A nanobody against a DUF4176 domain-containing protein

This site on a DUF4176 domain-containing protein from Bacillota posed a mixed chemical problem. Leucine and phenylalanine side chains lay on strands among lysines and acidic residues, so a binder had to cover nonpolar surface while compensating charged groups and exposed backbone for the water they gave up. All structures and binding effects described here were predicted by computation, and none was measured.

Target sequence: MKKFLPIGSVVLLKGGEKKVMICGRVQQKVDTNEIFDYSACYYPEGILDAKELFLFNNDDIENVFYIGMQDEEEFKFRKYIIEELSKVESVSE

Starting nanobody (VHH) sequence: QVQLQESGGGLVQPGGSLRLSCAASGFTLEDYRSSWVRQAPGEGREWVSSISAFGGRTYYDDSVKGRFTIARDNVKNTLYLLMDSLKSDDTAVYYCTTDKGHIVLANSEGVWGQGTQVTVSS

This is the structural model for those sequences.
């Protein structure tokens, strides 16, 4: 089962020196249409330019510094995105 | 000058195989996440496969998984797409592209080649 960090989580990416904050999940890159686990902005600056959100997958995370809020709304949404992602992945079987 | 040059396309029968090459010049390909993207006439771009910067982790669209293989030769500074069991649905122009760094930006266009035509026809 795919694991997702909640939005608001703060992580360091492999090869990066500055922390990022997760602001989206299951995000598509505009030019290639590749789907990534996360989109993020710089921590603590936030979104300085809406066009400069970082995309990455779980495997790209070096450290987790903070795990964002997890309540019933987050768990319901997490279930939804896991279900939507499994539809795409199960087609390849 | 930073440049990507695809080659290796052509006409092939269903079930056939092709190897596409993408030569990079002006930069070190290993430093960047690289992808193959295809486009058939009158259709949008379709992501095919990616390989990560360093380490070489590979990703595939479900429609090509098990049939296509992405590879990077760091000595020759060249990206490859090995295509087996080709179908008519694979007919498209195939582009190689790299991101501008090892961190992927959602709304930024990377460096793109000019494309190579692959036609799968009986």
């Amino acid at each position: 089962m795919k694991k997702f960090l909640p939005i608001g989580s703060v992580v360091l990416l492999k090869g990066g020196e500055k922390k990022v904050m997760i602001c989206g999940r299951v995000q598509q890159k505009v030019d290639t249409n590749e789907i990534f686990d996360y989109s993020a902005c710089y921590y603590p600056e936030g979104i300085l330019d809406a066009k400069e959100l970082f995309l990455f997958n779980n495997d790209d995370i070096e450290n987790v510094f903070y795990i964002g809020m997890q309540d019933e709304e987050e768990f319901k949404f997490r279930k939804y995105i896991i279900e939507e992602l499994s539809k795409v992945e199960s087609v390849s079987e | 000058q930073v440049q990507l040059q695809e080659s290796g396309g052509g006409l092939v029968q269903p079930g056939g195989s092709l190897r596409l090459s993408c030569a990079a010049s002006g930069f070190t390909l290993e430093d960047y996440r690289s992808s193959w993207v295809r486009q058939a006439p009158g259709e949008g771009r379709e992501w095919v496969s990616s390989i990560s910067a360093f380490g070489g982790r590979t990703y595939y669209d479900d429609s090509v998984k098990g049939r296509f293989t992405i590879a990077r030769d760091n000595v020759k500074n060249t990206l490859y797409l090995l295509m087996d069991s080709l179908k008519s649905d694979d007919t498209a122009v195939y582009y190689c592209t790299t991101d501008k760094g090892h961190i992927v930006l959602a709304n930024s266009e990377g460096v793109w080649g000019q494309g190579t035509q692959v036609t799968v026809s009986s």

Residues were numbered sequentially along each chain, without an antibody numbering scheme. In the starting model, the binder's CDR3 made backbone hydrogen bonds with target V30, L53 and L55 and lay against target F36 and F54. Binder R33, R57 and D99 formed salt bridges, while framework residues met the target stretch from D31 to E34. Each candidate was made from, and compared with, the best design at that point, called the parent sequence.

1. V104A, in CDR3, improved predicted binding. The valine had rested against target K29, F36 and L55, and its backbone had paired with that of L55. Alanine gave up the packing against L55 but kept the hydrogen bond and the other contacts. The smaller side chain may have let the loop settle more comfortably, although the contacts alone did not explain the gain. The mutation was carried forward.

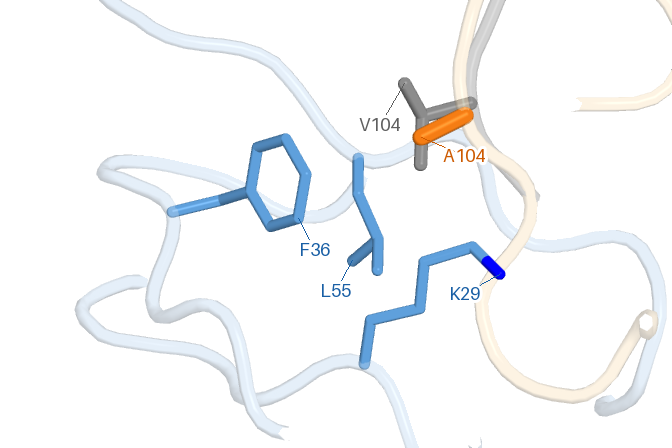
V104A beside target K29, F36 and L55, with the old side chain in gray, the new one in orange and target residues in blue. Only one of the repeated predictions is pictured each time, with dashes for its possible hydrogen bonds; the text counts only contacts that most of the models share.

2. H102I, also in CDR3, had a large negative predicted effect. The histidine had lain against the target loop at G15 and hydrogen-bonded to its backbone. With isoleucine, the binder could not be placed reliably. A branched hydrocarbon has no way to make that side-chain bond, which may have contributed.

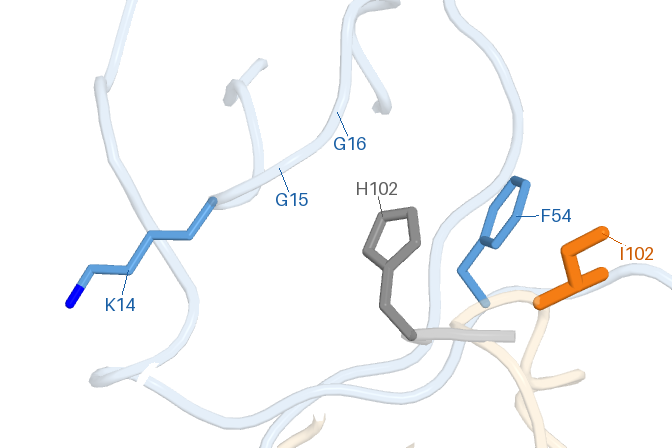
H102I overlaid on the parent pose, with target K14, G15, G16 and F54.

3. With R57Y in CDR2, predicted binding was reduced. In the parent sequence, the arginine lay against target D59 and formed a salt bridge with D60, despite being near the like charge of target K14. Tyrosine only grazed K14. Relieving that possible repulsion apparently did not repay the loss of a positive partner for the acidic pair.

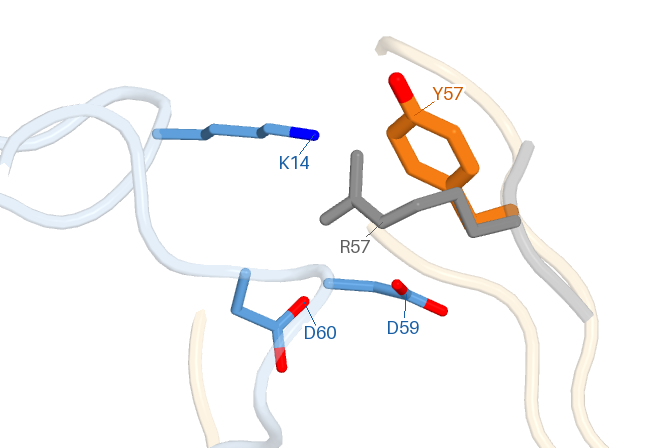
R57Y near target K14, D59 and D60.

4. R33L+D99Q+I103S+G110A, spanning CDR1 and CDR3, sharply reduced predicted binding. Binder R33 and D99 had formed salt bridges with target E34 and K29, respectively. Binder I103 had covered target L13 and F54, while G110 had only brushed target D31. No dependable complex emerged. Removing both charges and a hydrophobic contact was plausibly costly, but their shares could not be separated.

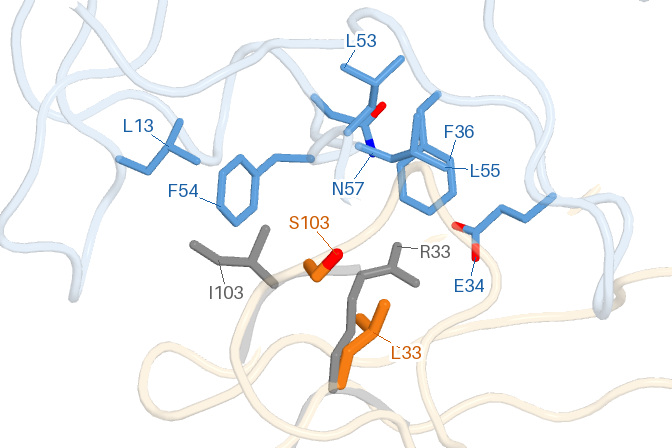
I103S and R33L overlaid on the parent pose, with target L13, E34, F36 and F54.

5. The CDR1 mutation R33K had a strongly negative predicted effect. Arginine had paired with target E34 while resting on F36, and the lysine variant gave no trustworthy binding geometry. Since the charge was preserved, the position seemed to depend on something more, perhaps the reach of arginine or its flat guanidinium group, which suits both a carboxylate and an aromatic ring.

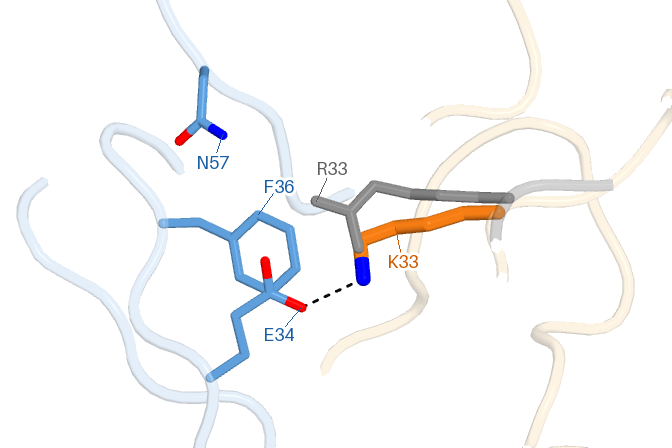
R33K with target E34, F36 and N57.

6. H102Y+A106M+N107I+G110R, all in CDR3, greatly reduced predicted binding. Binder H102 had met target G15, and A106 had paired with the backbone of target L53 while touching L55. Binder N107 had leaned on target K51, with G110 skimming target D31. The candidate's placement was uncertain. Added bulk along a closely fitted loop was a reasonable suspect, though no single mutation could be blamed.

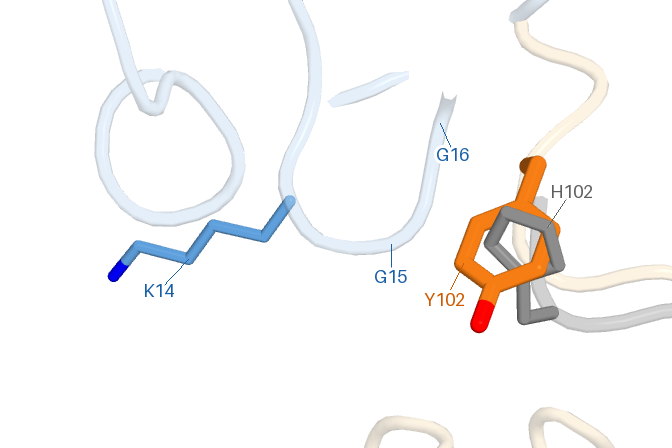
H102Y overlaid on the parent pose beside target K14, G15 and G16.

7. For A106S in CDR3, the predicted effect was large and negative. Alanine had combined a backbone hydrogen bond to target L53 with packing against L55, whereas serine left the complex poorly defined. Serine can make the same backbone bond, so the likelier difficulty was putting a hydroxyl against a leucine, where it could lose water without gaining a partner.

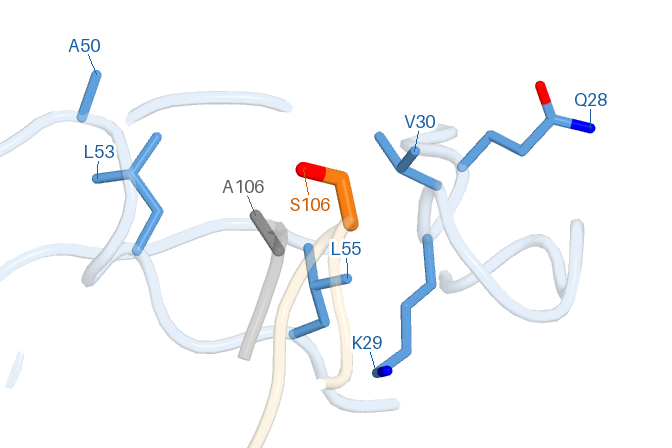
A106S overlaid on the parent pose, with target K29, V30, L53 and L55.

8. L105R, in CDR3, had a positive predicted effect. Leucine had lain against target E52 and F54, offering nothing to the glutamate's charge. Arginine kept both contacts and added a salt bridge to E52 and a hydrogen bond to its backbone. Its nonpolar stem and charged tip appeared well matched to this boundary between aromatic and acidic surface. The parent sequence now carried V104A+L105R.

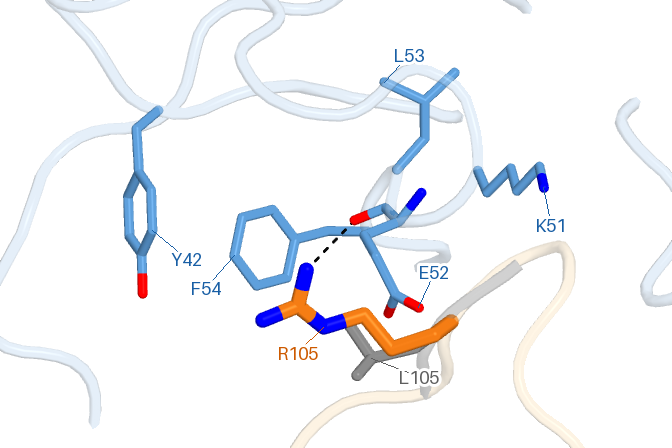
L105R with target Y42, E52 and F54.

9. S52L, in CDR2, reduced predicted binding substantially. Serine had made no persistent target contact, and leucine gained only a glancing one with target D60. Meanwhile, binder R57 lost its salt bridge to D60, and binder Y59 lost its packing against target N57 and its hydrogen bond to target D59. The larger side chain seemed to have disturbed useful neighbours.

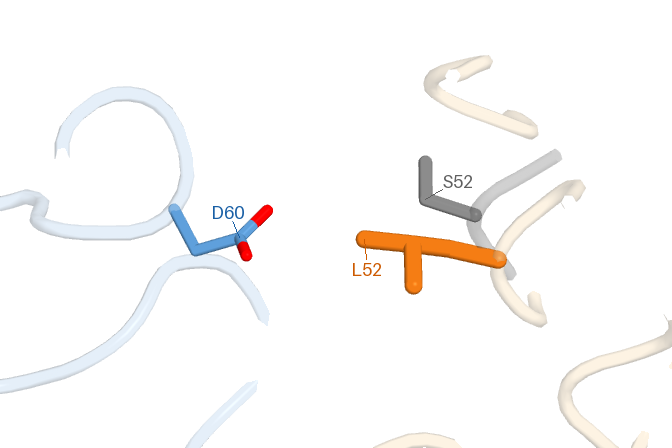
S52L beside target D60.

10. H102I was tried again, now alongside R105, and predicted binding was greatly reduced. In this parent sequence the histidine had no lasting target contact, so a lost hydrogen bond to target G15 could not explain both results. Isoleucine brushed target K14 and G15, while binder Y59 lost its contacts with target N57 and D59. This suggested an indirect effect on loop shape or on how the binder sat.

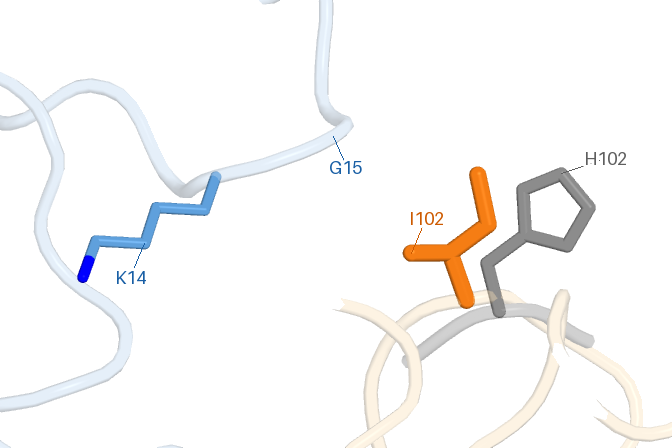
H102I beside target K14 and G15.

11. The combination G55D+H102M+I103V+N107G had a strongly negative predicted effect. Neither G55 in CDR2 nor H102 in CDR3 had consistently touched the target. Binder I103 had covered target L13 and F54, and binder N107 had met target K51. The resulting model was too uncertain to show new contacts or to identify which mutation was responsible.

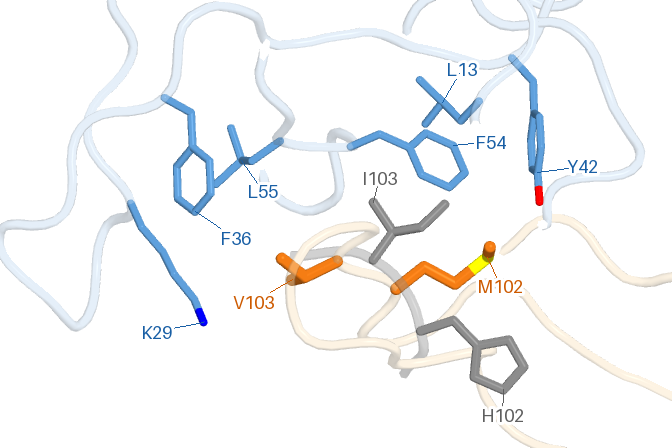
I103V and H102M with target L13, F36, F54 and L55.

12. With A104V+R105E+N107W+S108F in CDR3, predicted binding was severely reduced. This stretch had made backbone hydrogen bonds to target L55 and K29, touched K51 and formed the salt bridge with E52. No reliable arrangement was found for the candidate. Glutamate at binder position 105 would have faced a like charge, but the restored valine and the new aromatic rings could also have contributed.

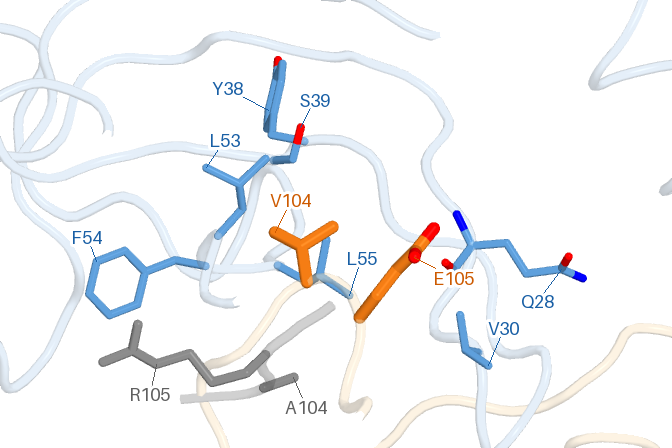
A104V and R105E overlaid on the parent pose, with target V30, L53, F54 and L55.

13. Y59Q+R105Y+A106F+S108W reduced predicted binding by a wide margin. Binder Y59, in CDR2, had hydrogen-bonded to target D59 and D60, while the CDR3 residues had engaged target K29 and the stretch from E52 to L55. The complex could not be modelled with confidence. Losing the E52 salt bridge and crowding the backbone contacts with large rings were both plausible causes.

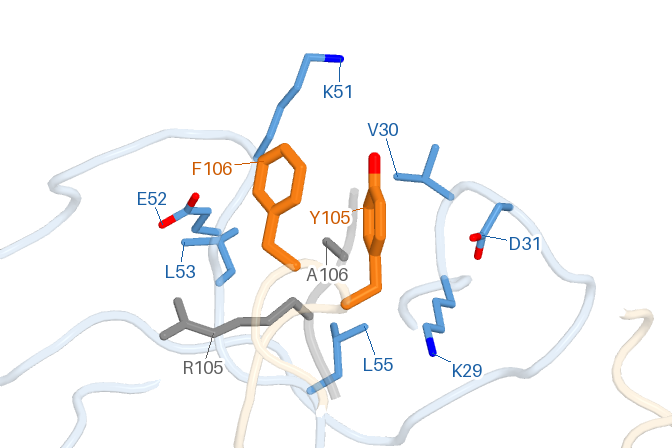
R105Y and A106F with target K29, E52, L53 and L55.

14. The predicted effect of R105S, in CDR3, was negative. Arginine's salt bridge and hydrogen bond to target E52, and its packing against F54, gave way to faint contacts with target K29, E52, L53 and L55. Binder Y59 also lost its packing against target N57. Together with the leucine comparison, this suggested that both length and positive charge were useful here.

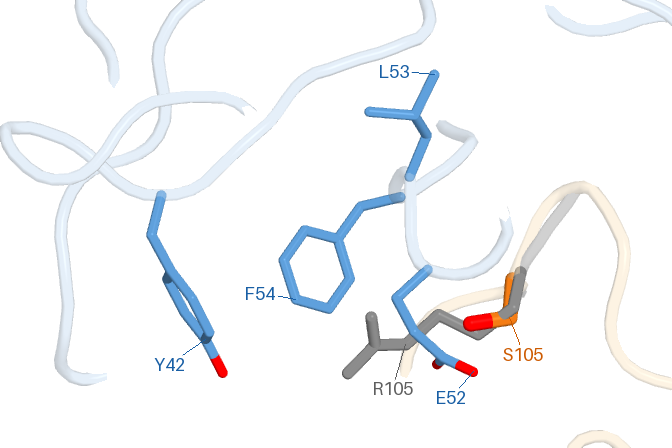
R105S with target Y42, E52, L53 and F54.

15. G55D+D99E+I103V+N107G improved predicted binding. In CDR2, D55 just reached target K14. In CDR3, E99 kept the salt bridge to target K29, and V103 retained target L13 and F54 while adding F56 and D60. Binder G107 replaced packing against target K51 with a hydrogen bond between backbones. No mutation could be credited alone, and all entered the parent sequence. Candidate 11 had shared three of them, so the difference lay in keeping H102, gaining E99, or both.

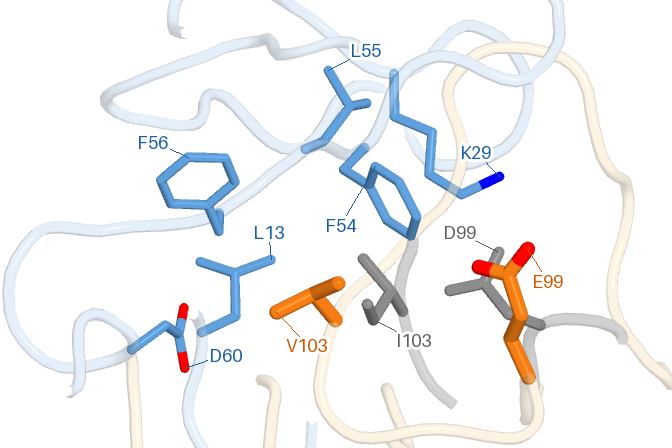
I103V and D99E with target L13, K29, F54, F56 and D60.

16. E99S, in CDR3, had a large negative predicted effect. Glutamate had paired with target K29, whereas serine found no stable partner. The binder shifted on the target, and its R57 lost a hydrogen bond to the backbone of target D59. Since both aspartate and glutamate had made the salt bridge, a carboxylate here probably helped to fix the binder's orientation.

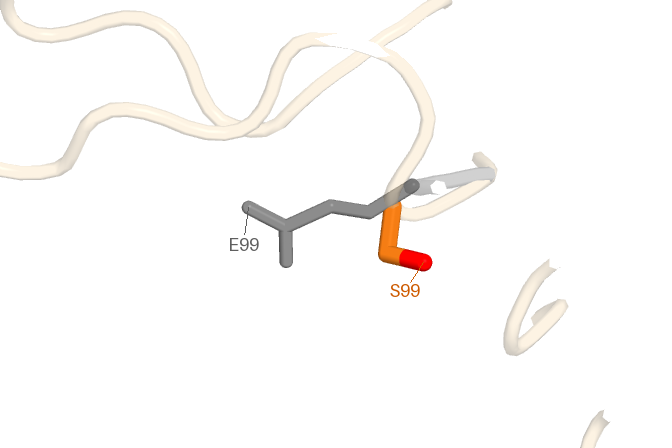
E99S with the parent binder overlaid on the candidate's pose and no target residue near enough to draw.

17. After D55Y in CDR2, predicted binding was greatly reduced. Aspartate had made only slight contact with target K14, yet tyrosine left no convincing placement for the binder. That contact hardly explained so large a change. Glycine and aspartate had both been accommodated, so ring size or local loop geometry may have mattered.

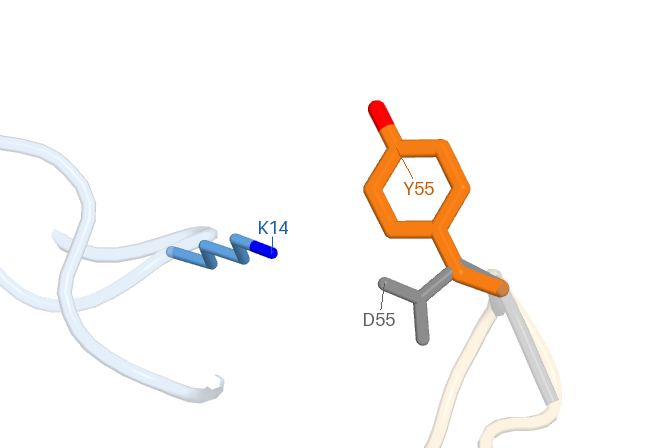
D55Y overlaid on the parent pose near target K14.

18. G107L, in CDR3, sharply reduced predicted binding. Glycine had made a backbone hydrogen bond with target K51, and the leucine variant could not be positioned reliably. Asparagine had been tolerated earlier, so glycine was not the only option. Both adopt turn conformations more readily than leucine does, which offered one possible explanation.

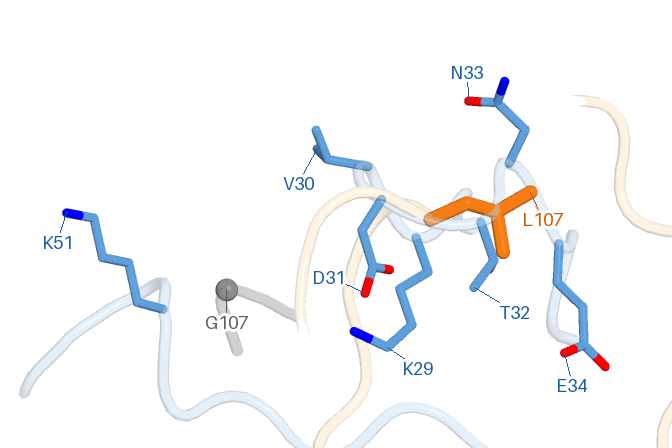
G107L overlaid on the parent pose, with target K29, D31, E34 and K51.

19. V103H, in CDR3, left predicted binding essentially unchanged. Histidine kept contact with target L13 and D60, lost F54 and F56, and added a hydrogen bond to the backbone of target K14. Elsewhere, binder Y59 gained a hydrogen bond to target D60, and binder S108 came against target D31. These gains may have offset the lost hydrophobic packing. The parent sequence kept valine.

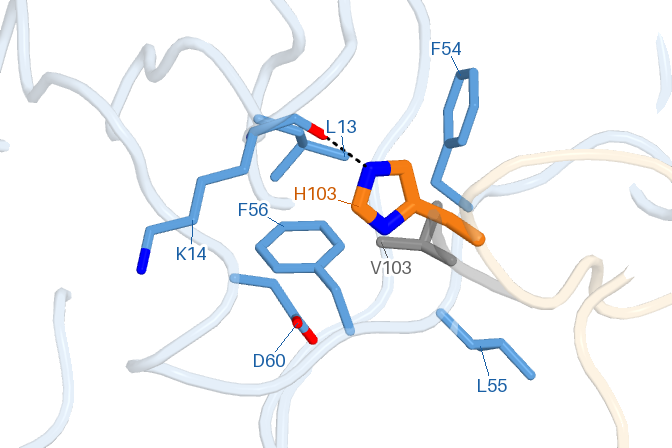
V103H with target L13, K14, F54, F56 and D60.

The best design overall was candidate 15, which carried G55D+D99E+I103V+V104A+L105R+N107G relative to the start. Its predicted binding was greatly improved over that of the starting nanobody, and its interface was modelled with confidence.

Final sequence: QVQLQESGGGLVQPGGSLRLSCAASGFTLEDYRSSWVRQAPGEGREWVSSISAFDGRTYYDDSVKGRFTIARDNVKNTLYLLMDSLKSDDTAVYYCTTEKGHVARAGSEGVWGQGTQVTVSS

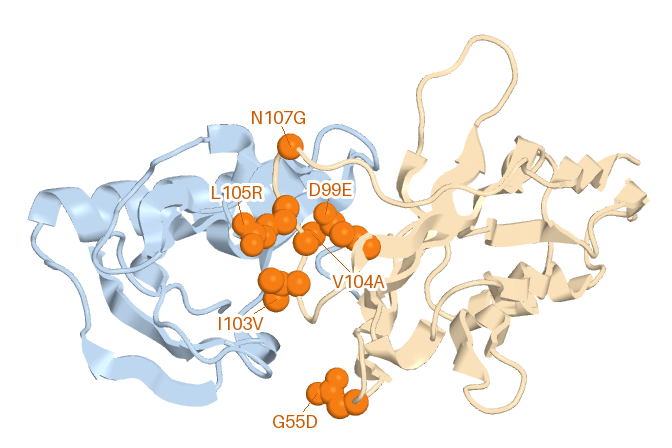
The whole final complex, with the target in pale blue, the binder in pale orange and side chains that differ from the start as orange spheres.

The predictions favored a binder whose CDR3 lay close enough to make backbone hydrogen bonds with target K29, K51, L53 and L55. Small residues suited that approach, with alanine at binder positions 104 and 106 and, as part of a combined change, glycine at 107. Position 103 was more permissive: valine covered target L13, F54 and F56, and histidine did about as well through different contacts. Alongside the loop, framework V37, R45, W47 and W112 met target D31 through E34, although their importance was never tested by mutation.

Around this core, the predictions favored matched charges: binder R33 against target E34 and F36, binder R57 against target D59 and D60, an acidic residue at binder position 99 against target K29, and binder R105 against target E52 and F54. They disfavored removing those charges, and even exchanging R33 for lysine. They also argued against a hydroxyl at binder position 106, leucine at 52 or 107, tyrosine at 55 and isoleucine in place of H102. Several of those positions had little direct contact with the target, yet the models favored keeping their side chains much as they were.